# Editing a minibinder against UPF0235 protein NMYAN_140022

The target is UPF0235 protein NMYAN_140022, from Pseudomonadota.

Target sequence: MSWYRIDQNDNLILTLYIQPGARHTEPAGLHGNALKIRLSASPIEGRANKALLKFLAERFQVPLCQVSIKQGEHSRRKIVEILHPAVAPQALLAERSS

Starting binder sequence: DPEHRRYRAMNYEELLPALYRLRGDLRREYRRTRSEETLRQYRIVSKAIRGFRENRGDPVWIRVARNALYRFNKALRAQQ

Structure prediction before any mutation:
Amino acid sequence: MSWYRIDQNDNLILTLYIQPGARHTEPAGLHGNALKIRLSASPIEGRANKALLKFLAERFQVPLCQVSIKQGEHSRRKIVEILHPAVAPQALLAERSS
Amino acid sequence: DPEHRRYRAMNYEELLPALYRLRGDLRREYRRTRSEETLRQYRIVSKAIRGFRENRGDPVWIRVARNALYRFNKALRAQQ
Repeated sequence: MSWYRIDQNDNLILTLYIQPGARHTEPAGLHGNALKIRLSASPIEGRANKALLKFLAERFQVPLCQVSIKQGEHSRRKIVEILHPAVAPQALLAERSS
Repeated sequence: DPEHRRYRAMNYEELLPALYRLRGDLRREYRRTRSEETLRQYRIVSKAIRGFRENRGDPVWIRVARNALYRFNKALRAQQ
């Protein structure tokens, strides 16, 4: 099972595990079939969700309104939809390798 | 959206030349305007072409190609 899939409308669906309170927002490997993302945001639910959506919008080069939480709004495990990204999901893994 | 459906009907031999045309159009628009947004779009399309060619037949890259054509041809038309 993969942490991403592409639906019938060419939208990207991500399965994520969110760890708030980090110093930097960054991917942190796999957590089961989810991609773990450390967030530099308060664990307060609304602020963490906003930080997550902003991070994904920047990484996938889409407007913020094209990124939404479809499942798990109140959970660390989230399903996120990105509409029509022209950037491959591997872009989440490209940074910070050194 | 009828335009998005059009790109979804295209095969590899149709998508690749369309991507090259889009990149060329973005390059020309950048030279005319020096828009940072246009340069960003050009760089995204260039990476999409590389990935699309290097991963022939991969559904991820086919969908990336379609999305690039849809979004950035639409953006170019809005600027004219």

All structures and binding effects described here are computed predictions, not experimental measurements.

## R71P

Q: Predict the consequence of R71P, in binder helix 4, for target engagement.

A: Much weaker engagement is predicted. Binder R71 hydrogen-bonds to the backbone of target Q61 and H84 and rests against H84, whereas the mutant cannot be placed reliably on the target. Proline lacks arginine's hydrogen-bond donors and tends to disrupt helices, so either effect could be responsible.

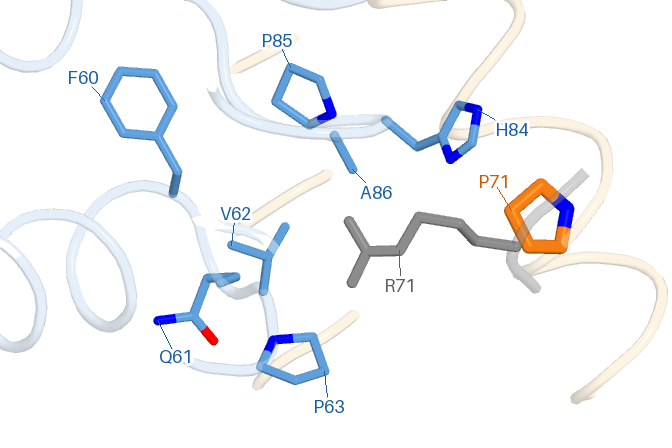
R71P near target Q61 and H84, with the old side chain gray, the new one orange and target residues blue. These views use one predicted model apiece and draw its polar contacts as dashes; the description keeps to bonds found in a majority of the models.

## R63H

Q: How would you describe the impact of R63H, in helix 4, on binding?

A: Negligible, according to the prediction. Binder R63 hydrogen-bonds to the backbone of target I6 and D7, lies against I6 and D10, and forms a salt bridge with D10. Histidine keeps the packing and trades those polar links for a hydrogen bond to D10, which suggests that the salt bridge is dispensable. The starting design remains the running best.

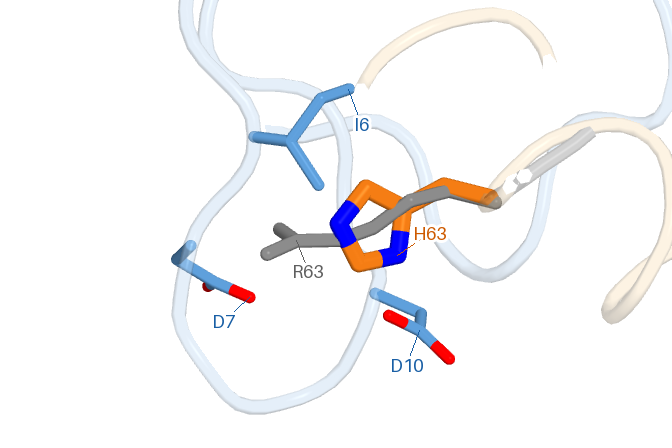
R63H beside target I6, D7 and D10.

## R8Y and V64W

Q: Determine whether binding rises after R8Y in helix 1 and V64W in helix 4.

A: No, predicted binding falls steeply. Binder R8 hydrogen-bonds to the backbone of target Q8, and binder V64 sits against target A86 and A88. The mutant has no dependable bound arrangement. Tryptophan may be too large for the space beside those alanines, but the two edits cannot be judged separately.

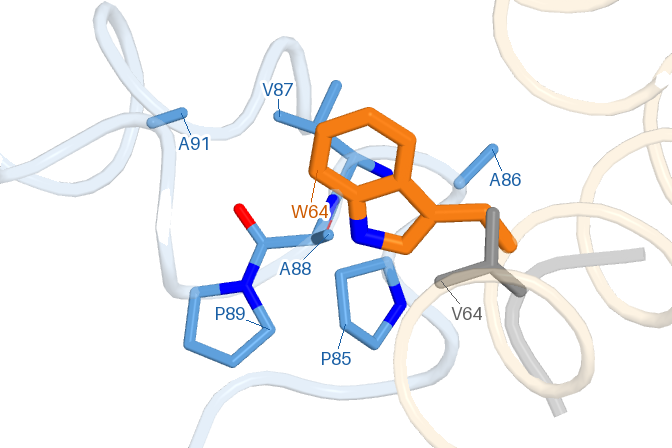
V64W laid onto the earlier design's pose, near target A86, V87 and A88.

## R40E

Q: Is R40E, in helix 3, a gain-of-affinity substitution?

A: No, it greatly reduces predicted affinity. Binder R40 lies along target Q61 and hydrogen-bonds to it, while with glutamate no convincing complex emerges. The shorter, oppositely charged side chain may be unable to reach Q61 in the same way.

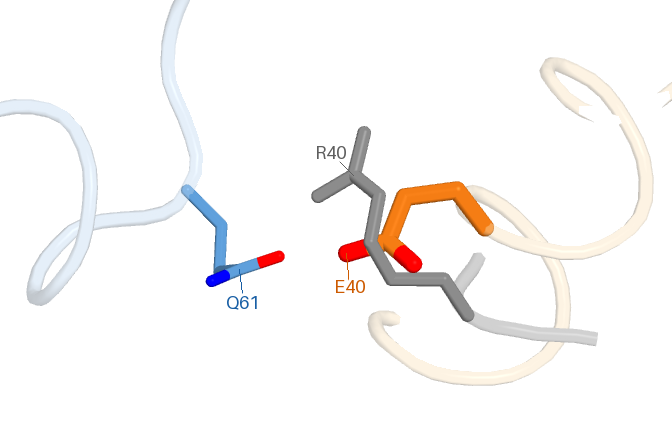
R40E next to target Q61.

## I44L and V64M

Q: Were the binder to carry I44L in helix 3 and V64M in helix 4, how would it fare relative to the running best?

A: It is predicted to fare better. At binder position 44, leucine keeps isoleucine's contact with target Q61 but gives up A86. At position 64, methionine reaches target P85 and V87 as well as A86 and A88. Binder Y70 also meets target H84, while binder F72 leaves target A86.

Broader packing on this target loop may help, though neither edit can take the credit alone. Both are carried forward.

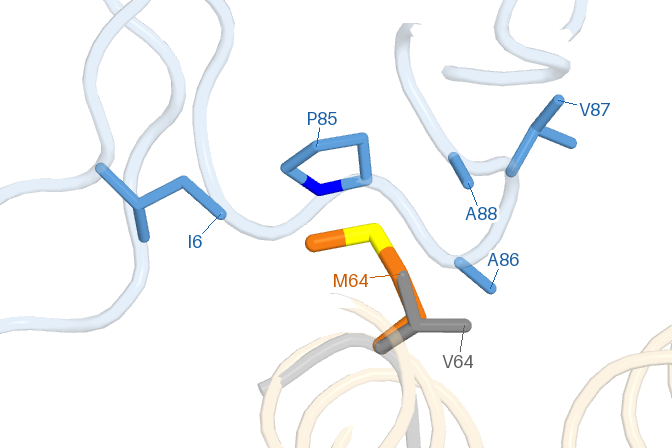
V64M against target P85, A86, V87 and A88.

## A48I

Q: Predict the consequence of A48I, in helix 3, for target engagement.

A: Engagement is expected to be far weaker. Binder A48 only grazes target A86, and the mutant finds no clear position on the target. A branched isoleucine may crowd either that loop or the binder's own helices.

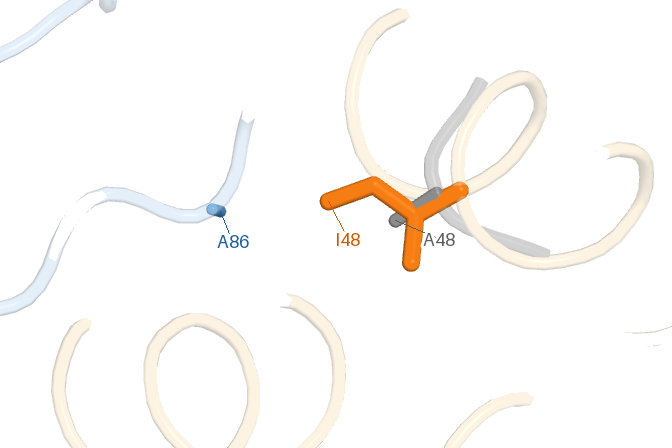
A48I laid onto the earlier design's pose, beside target A86.

## R8A and N67Y

Q: How would you describe the impact on binding of R8A in helix 1 with N67Y in helix 4?

A: Strongly negative, as modelled. Binder N67 hydrogen-bonds to the backbone of target D10 and P85 and nestles against H84 and P85, bridging two loops. Tyrosine replaces its compact amide with a large ring, and alanine cannot make binder R8's bond to target Q8. Either loss could explain why the mutant has no reliable placement.

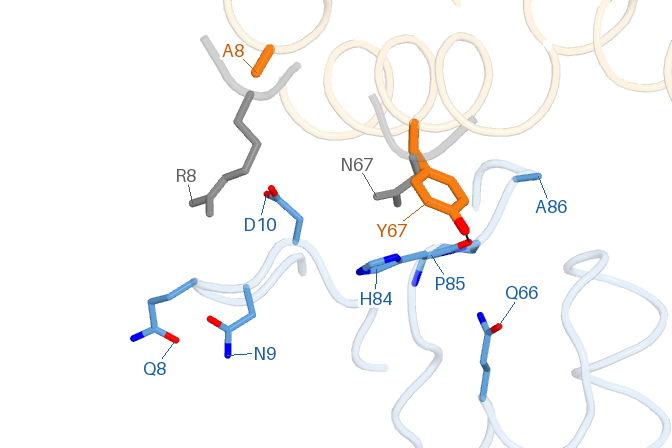
N67Y and R8A with target Q8, D10, H84 and P85.

## R63M

Q: Determine whether binding rises after R63M, in helix 4.

A: Yes, predicted binding rises. Methionine gives up arginine's backbone hydrogen bonds and its salt bridge to target D10, but still lies against I6 and D10 and now reaches P85. Elsewhere, binder H4, R40 and V60 gain contact with target H84, Q61 and Y4 respectively. Binder W61 leaves target A88, and binder M64 leaves target P85.

Together with the neutral histidine mutant, this suggests that packing matters more than charge at this position. R63M joins I44L and V64M in the running best.

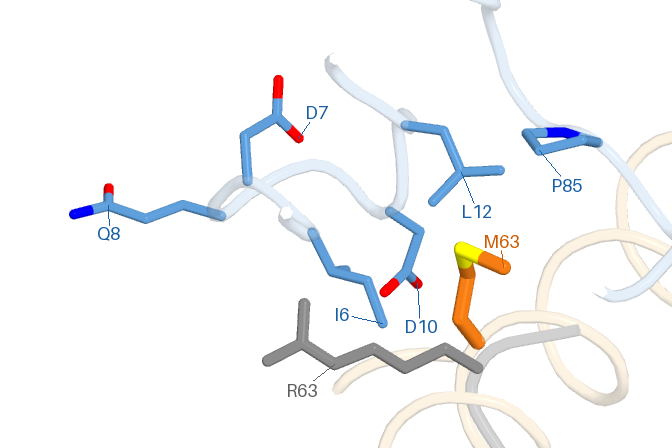
R63M among target I6, D10 and P85.

## N67Y

Q: Is N67Y alone, in helix 4, a gain-of-affinity substitution?

A: No, it sharply reduces computed affinity. Binder N67 hydrogen-bonds to target H84 and to the backbone of D10 and P85, but tyrosine retains only packing against H84. The binder shifts: its R40 and L44 leave target Q61, while its D58, V60 and W61 pick up target Q90, P89 and A88.

The new contacts apparently cannot replace a well-placed amide. Because R8 is intact here, N67Y is harmful by itself.

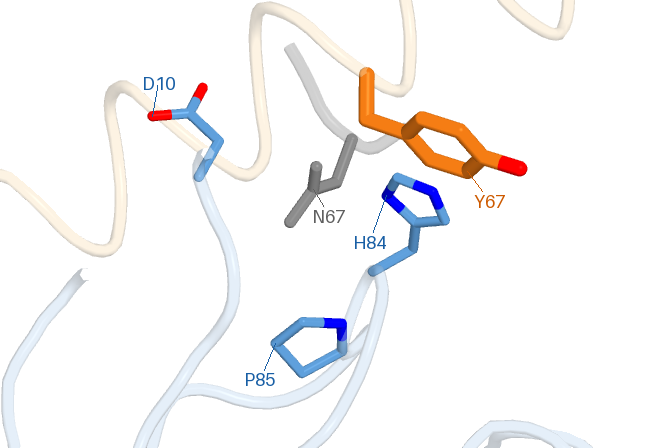
N67Y facing target D10, H84 and P85.

## K47S and R71W

Q: Were the binder to carry K47S in helix 3 and R71W in helix 4, how would it compare with the running best?

A: It is predicted to do far worse. Binder position 47 has no lasting target contact with either side chain. W71 still leans on target H84 but loses arginine's hydrogen bonds to the Q61 and H84 backbone. Binder R8 and Y70 also let go of target Q8 and H84. The missing hydrogen bonds are a plausible cause, although K47S could affect the binder's own helix.

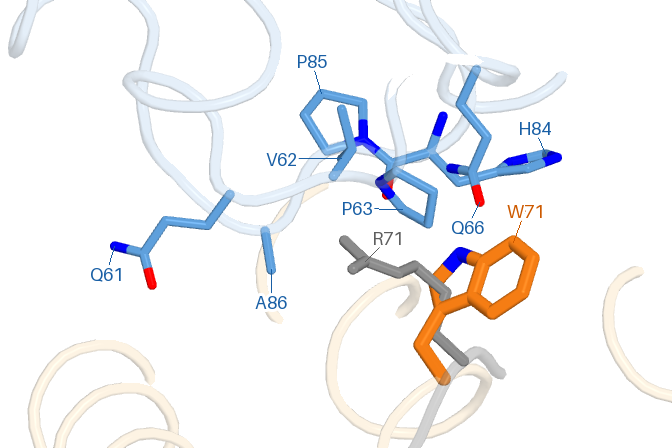
R71W near target Q61 and H84.

## Y70F and R71Q

Q: Predict the consequence of Y70F and R71Q, both in helix 4, for target engagement.

A: Weaker engagement is predicted. Binder Y70 touches target H84, whereas F70 makes no consistent contact. Binder Q71 keeps the hydrogen bond to the H84 backbone but loses the packing there and the bond to target Q61. Glutamine seems to do only part of arginine's job, though Y70F may share the blame.

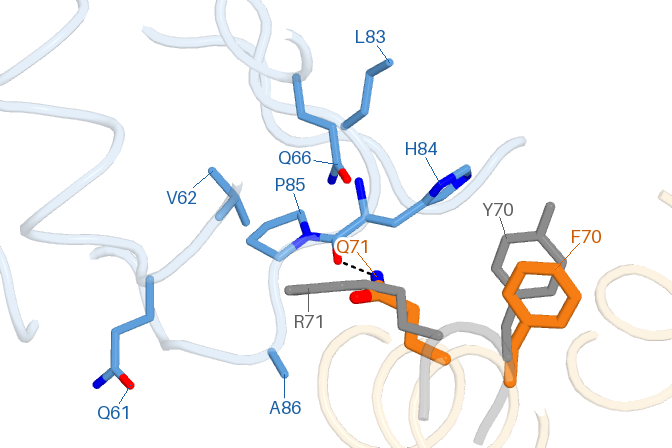
R71Q and Y70F around target Q61 and H84.

## L44F

Q: How would you describe the impact of L44F, in helix 3, on binding?

A: The predicted impact is strongly negative. Binder L44 meets only target Q61, while phenylalanine also reaches A86 and V87. However, binder R40 stops packing against Q61, and binder Y70 and R71 stop packing against target H84. The ring may win its own contacts by pushing other parts of the interface out of place.

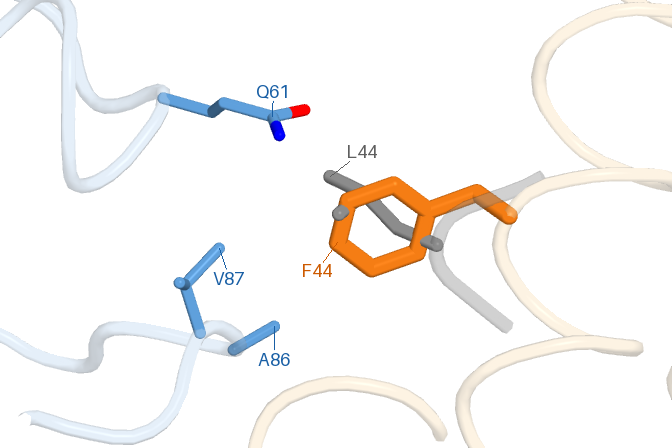
L44F against target Q61, A86 and V87.

## V60L and R66Y

Q: Determine whether binding rises after V60L and R66Y, both in helix 4.

A: No, modelled binding falls by a large margin. At binder position 60, leucine keeps target Y4 but exchanges I6 and A88 for P89. At position 66, tyrosine replaces the salt bridge to target D10 with a hydrogen bond and packing, and binder R8 swaps its bond to target Q8 for a salt bridge with D10.

Binder N67, although unedited, loses its bonds to the backbone of target D10 and P85. That may be the main cost, but it cannot be assigned to one edit.

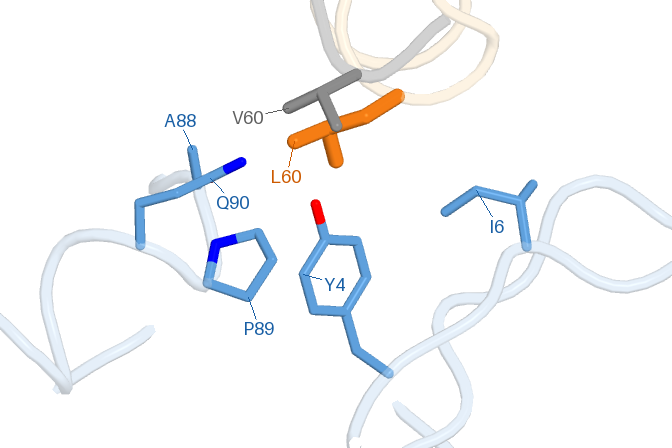
V60L among target Y4, I6, A88 and P89.

## L44I

Q: Is L44I, in helix 3, a gain-of-affinity substitution?

A: No, predicted affinity is about the same. Restoring isoleucine keeps target Q61 and adds A86, while binder V60 and W61 gain target P89 and A88. This position appears to accept either isomer, despite its poor tolerance of phenylalanine. The running best keeps L44.

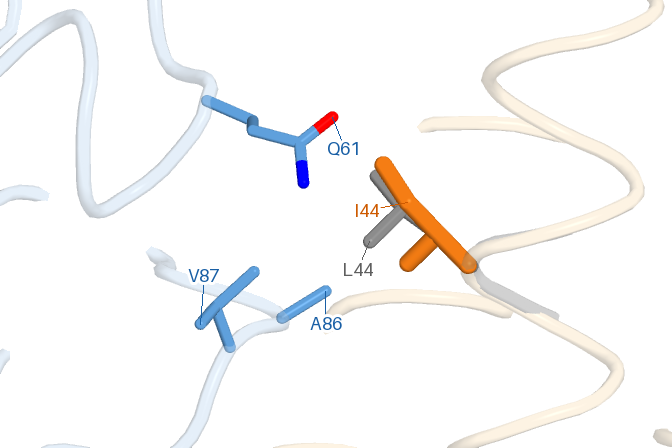
L44I beside target Q61 and A86.

## V60A and M64Y

Q: Were the binder to carry V60A and M64Y, both in helix 4, how would it fare relative to the running best?

A: It is expected to fare much worse. Binder V60 covers target Y4, I6 and A88, and binder M64 covers target A86, V87 and A88. The mutant yields no trustworthy complex. As with V64W, an aromatic ring may overfill position 64, but a second edit clouds both cases.

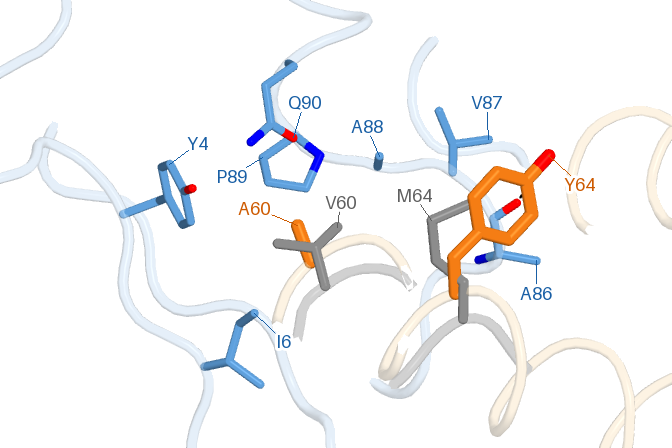
M64Y and V60A with target Y4, I6, A86, V87 and A88.

## M64V

Q: Predict the consequence of M64V, in helix 4, for target engagement.

A: Much stronger engagement is predicted. Valine meets the same target residues as methionine, A86, V87 and A88, while binder V60 gains target P89 and binder W61 gains target A88. The compact side chain may let the helix settle closer. L44I brings those same neighbouring gains without benefit, however, so the contacts do not fully explain the effect.

M64V enters the running best, restoring the starting residue. An edit accepted as part of a pair can thus be worth retesting once its neighbours change.

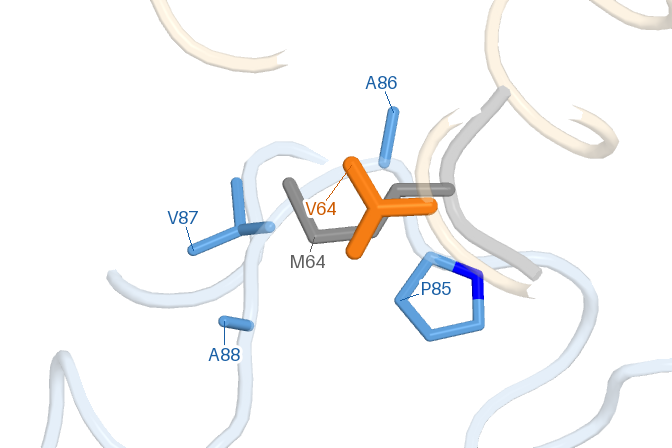
M64V against target A86, V87 and A88.

## V60S

Q: How would you describe the impact of V60S, in helix 4, on binding?

A: The computed impact is negligible. Binder V60 touches target Y4, A88, P89 and Q90. Serine keeps P89 and hydrogen-bonds to Q90, while binder H4 loses target N9. The new polar link may offset the lost packing. The running best keeps V60.

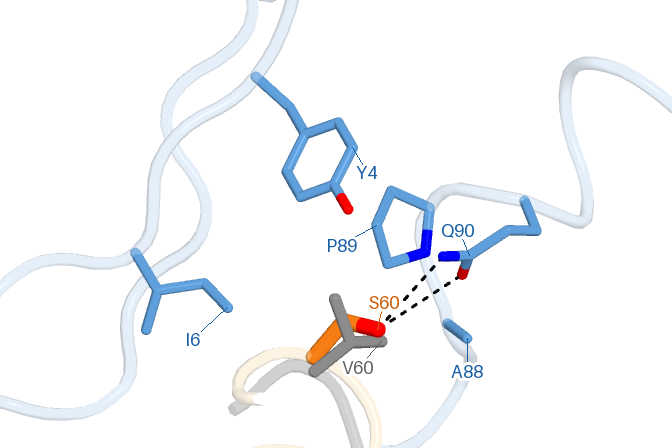
V60S near target Y4, A88, P89 and Q90.

## What this target wants from a binder

The overall best design differs from the start by I44L and R63M. It is predicted to bind far better than the start, with a confidently modelled interface.

Final binder sequence: DPEHRRYRAMNYEELLPALYRLRGDLRREYRRTRSEETLRQYRLVSKAIRGFRENRGDPVWIMVARNALYRFNKALRAQQ

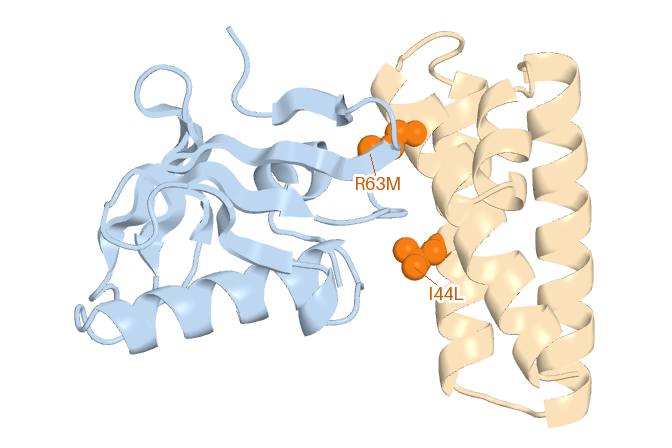
The whole final complex, with the target pale blue, the binder pale orange and the I44L and R63M side chains as orange spheres.

The predictions favor an interface carried by binder helix 4, with N67 and R71 as polar anchors. Asparagine links the target backbone at D10 and P85, and arginine links it at Q61 and H84. Every mutant that replaces either does worse. Binder R66 and R8 add polar links to target D10 and Q8, although neither is edited alone.

Beside these anchors, the predictions favor nonpolar side chains of fitting size: flexible methionine at binder position 63, against target I6, D10 and P85, and, in its company, compact valine at 64, against target A86 to A88. Binder position 60 accepts valine or serine. In helix 3, they favor arginine at 40 and leucine or isoleucine at 44, both facing target Q61, with a small alanine at 48.

The binder edits to avoid are proline at 71, glutamate at 40, and extra bulk in the form of phenylalanine at 44, isoleucine at 48 or tyrosine at 67. Aromatic rings at 64 are also suspect. Added contacts seem to be a poor trade when they disturb the anchors at 67 and 71.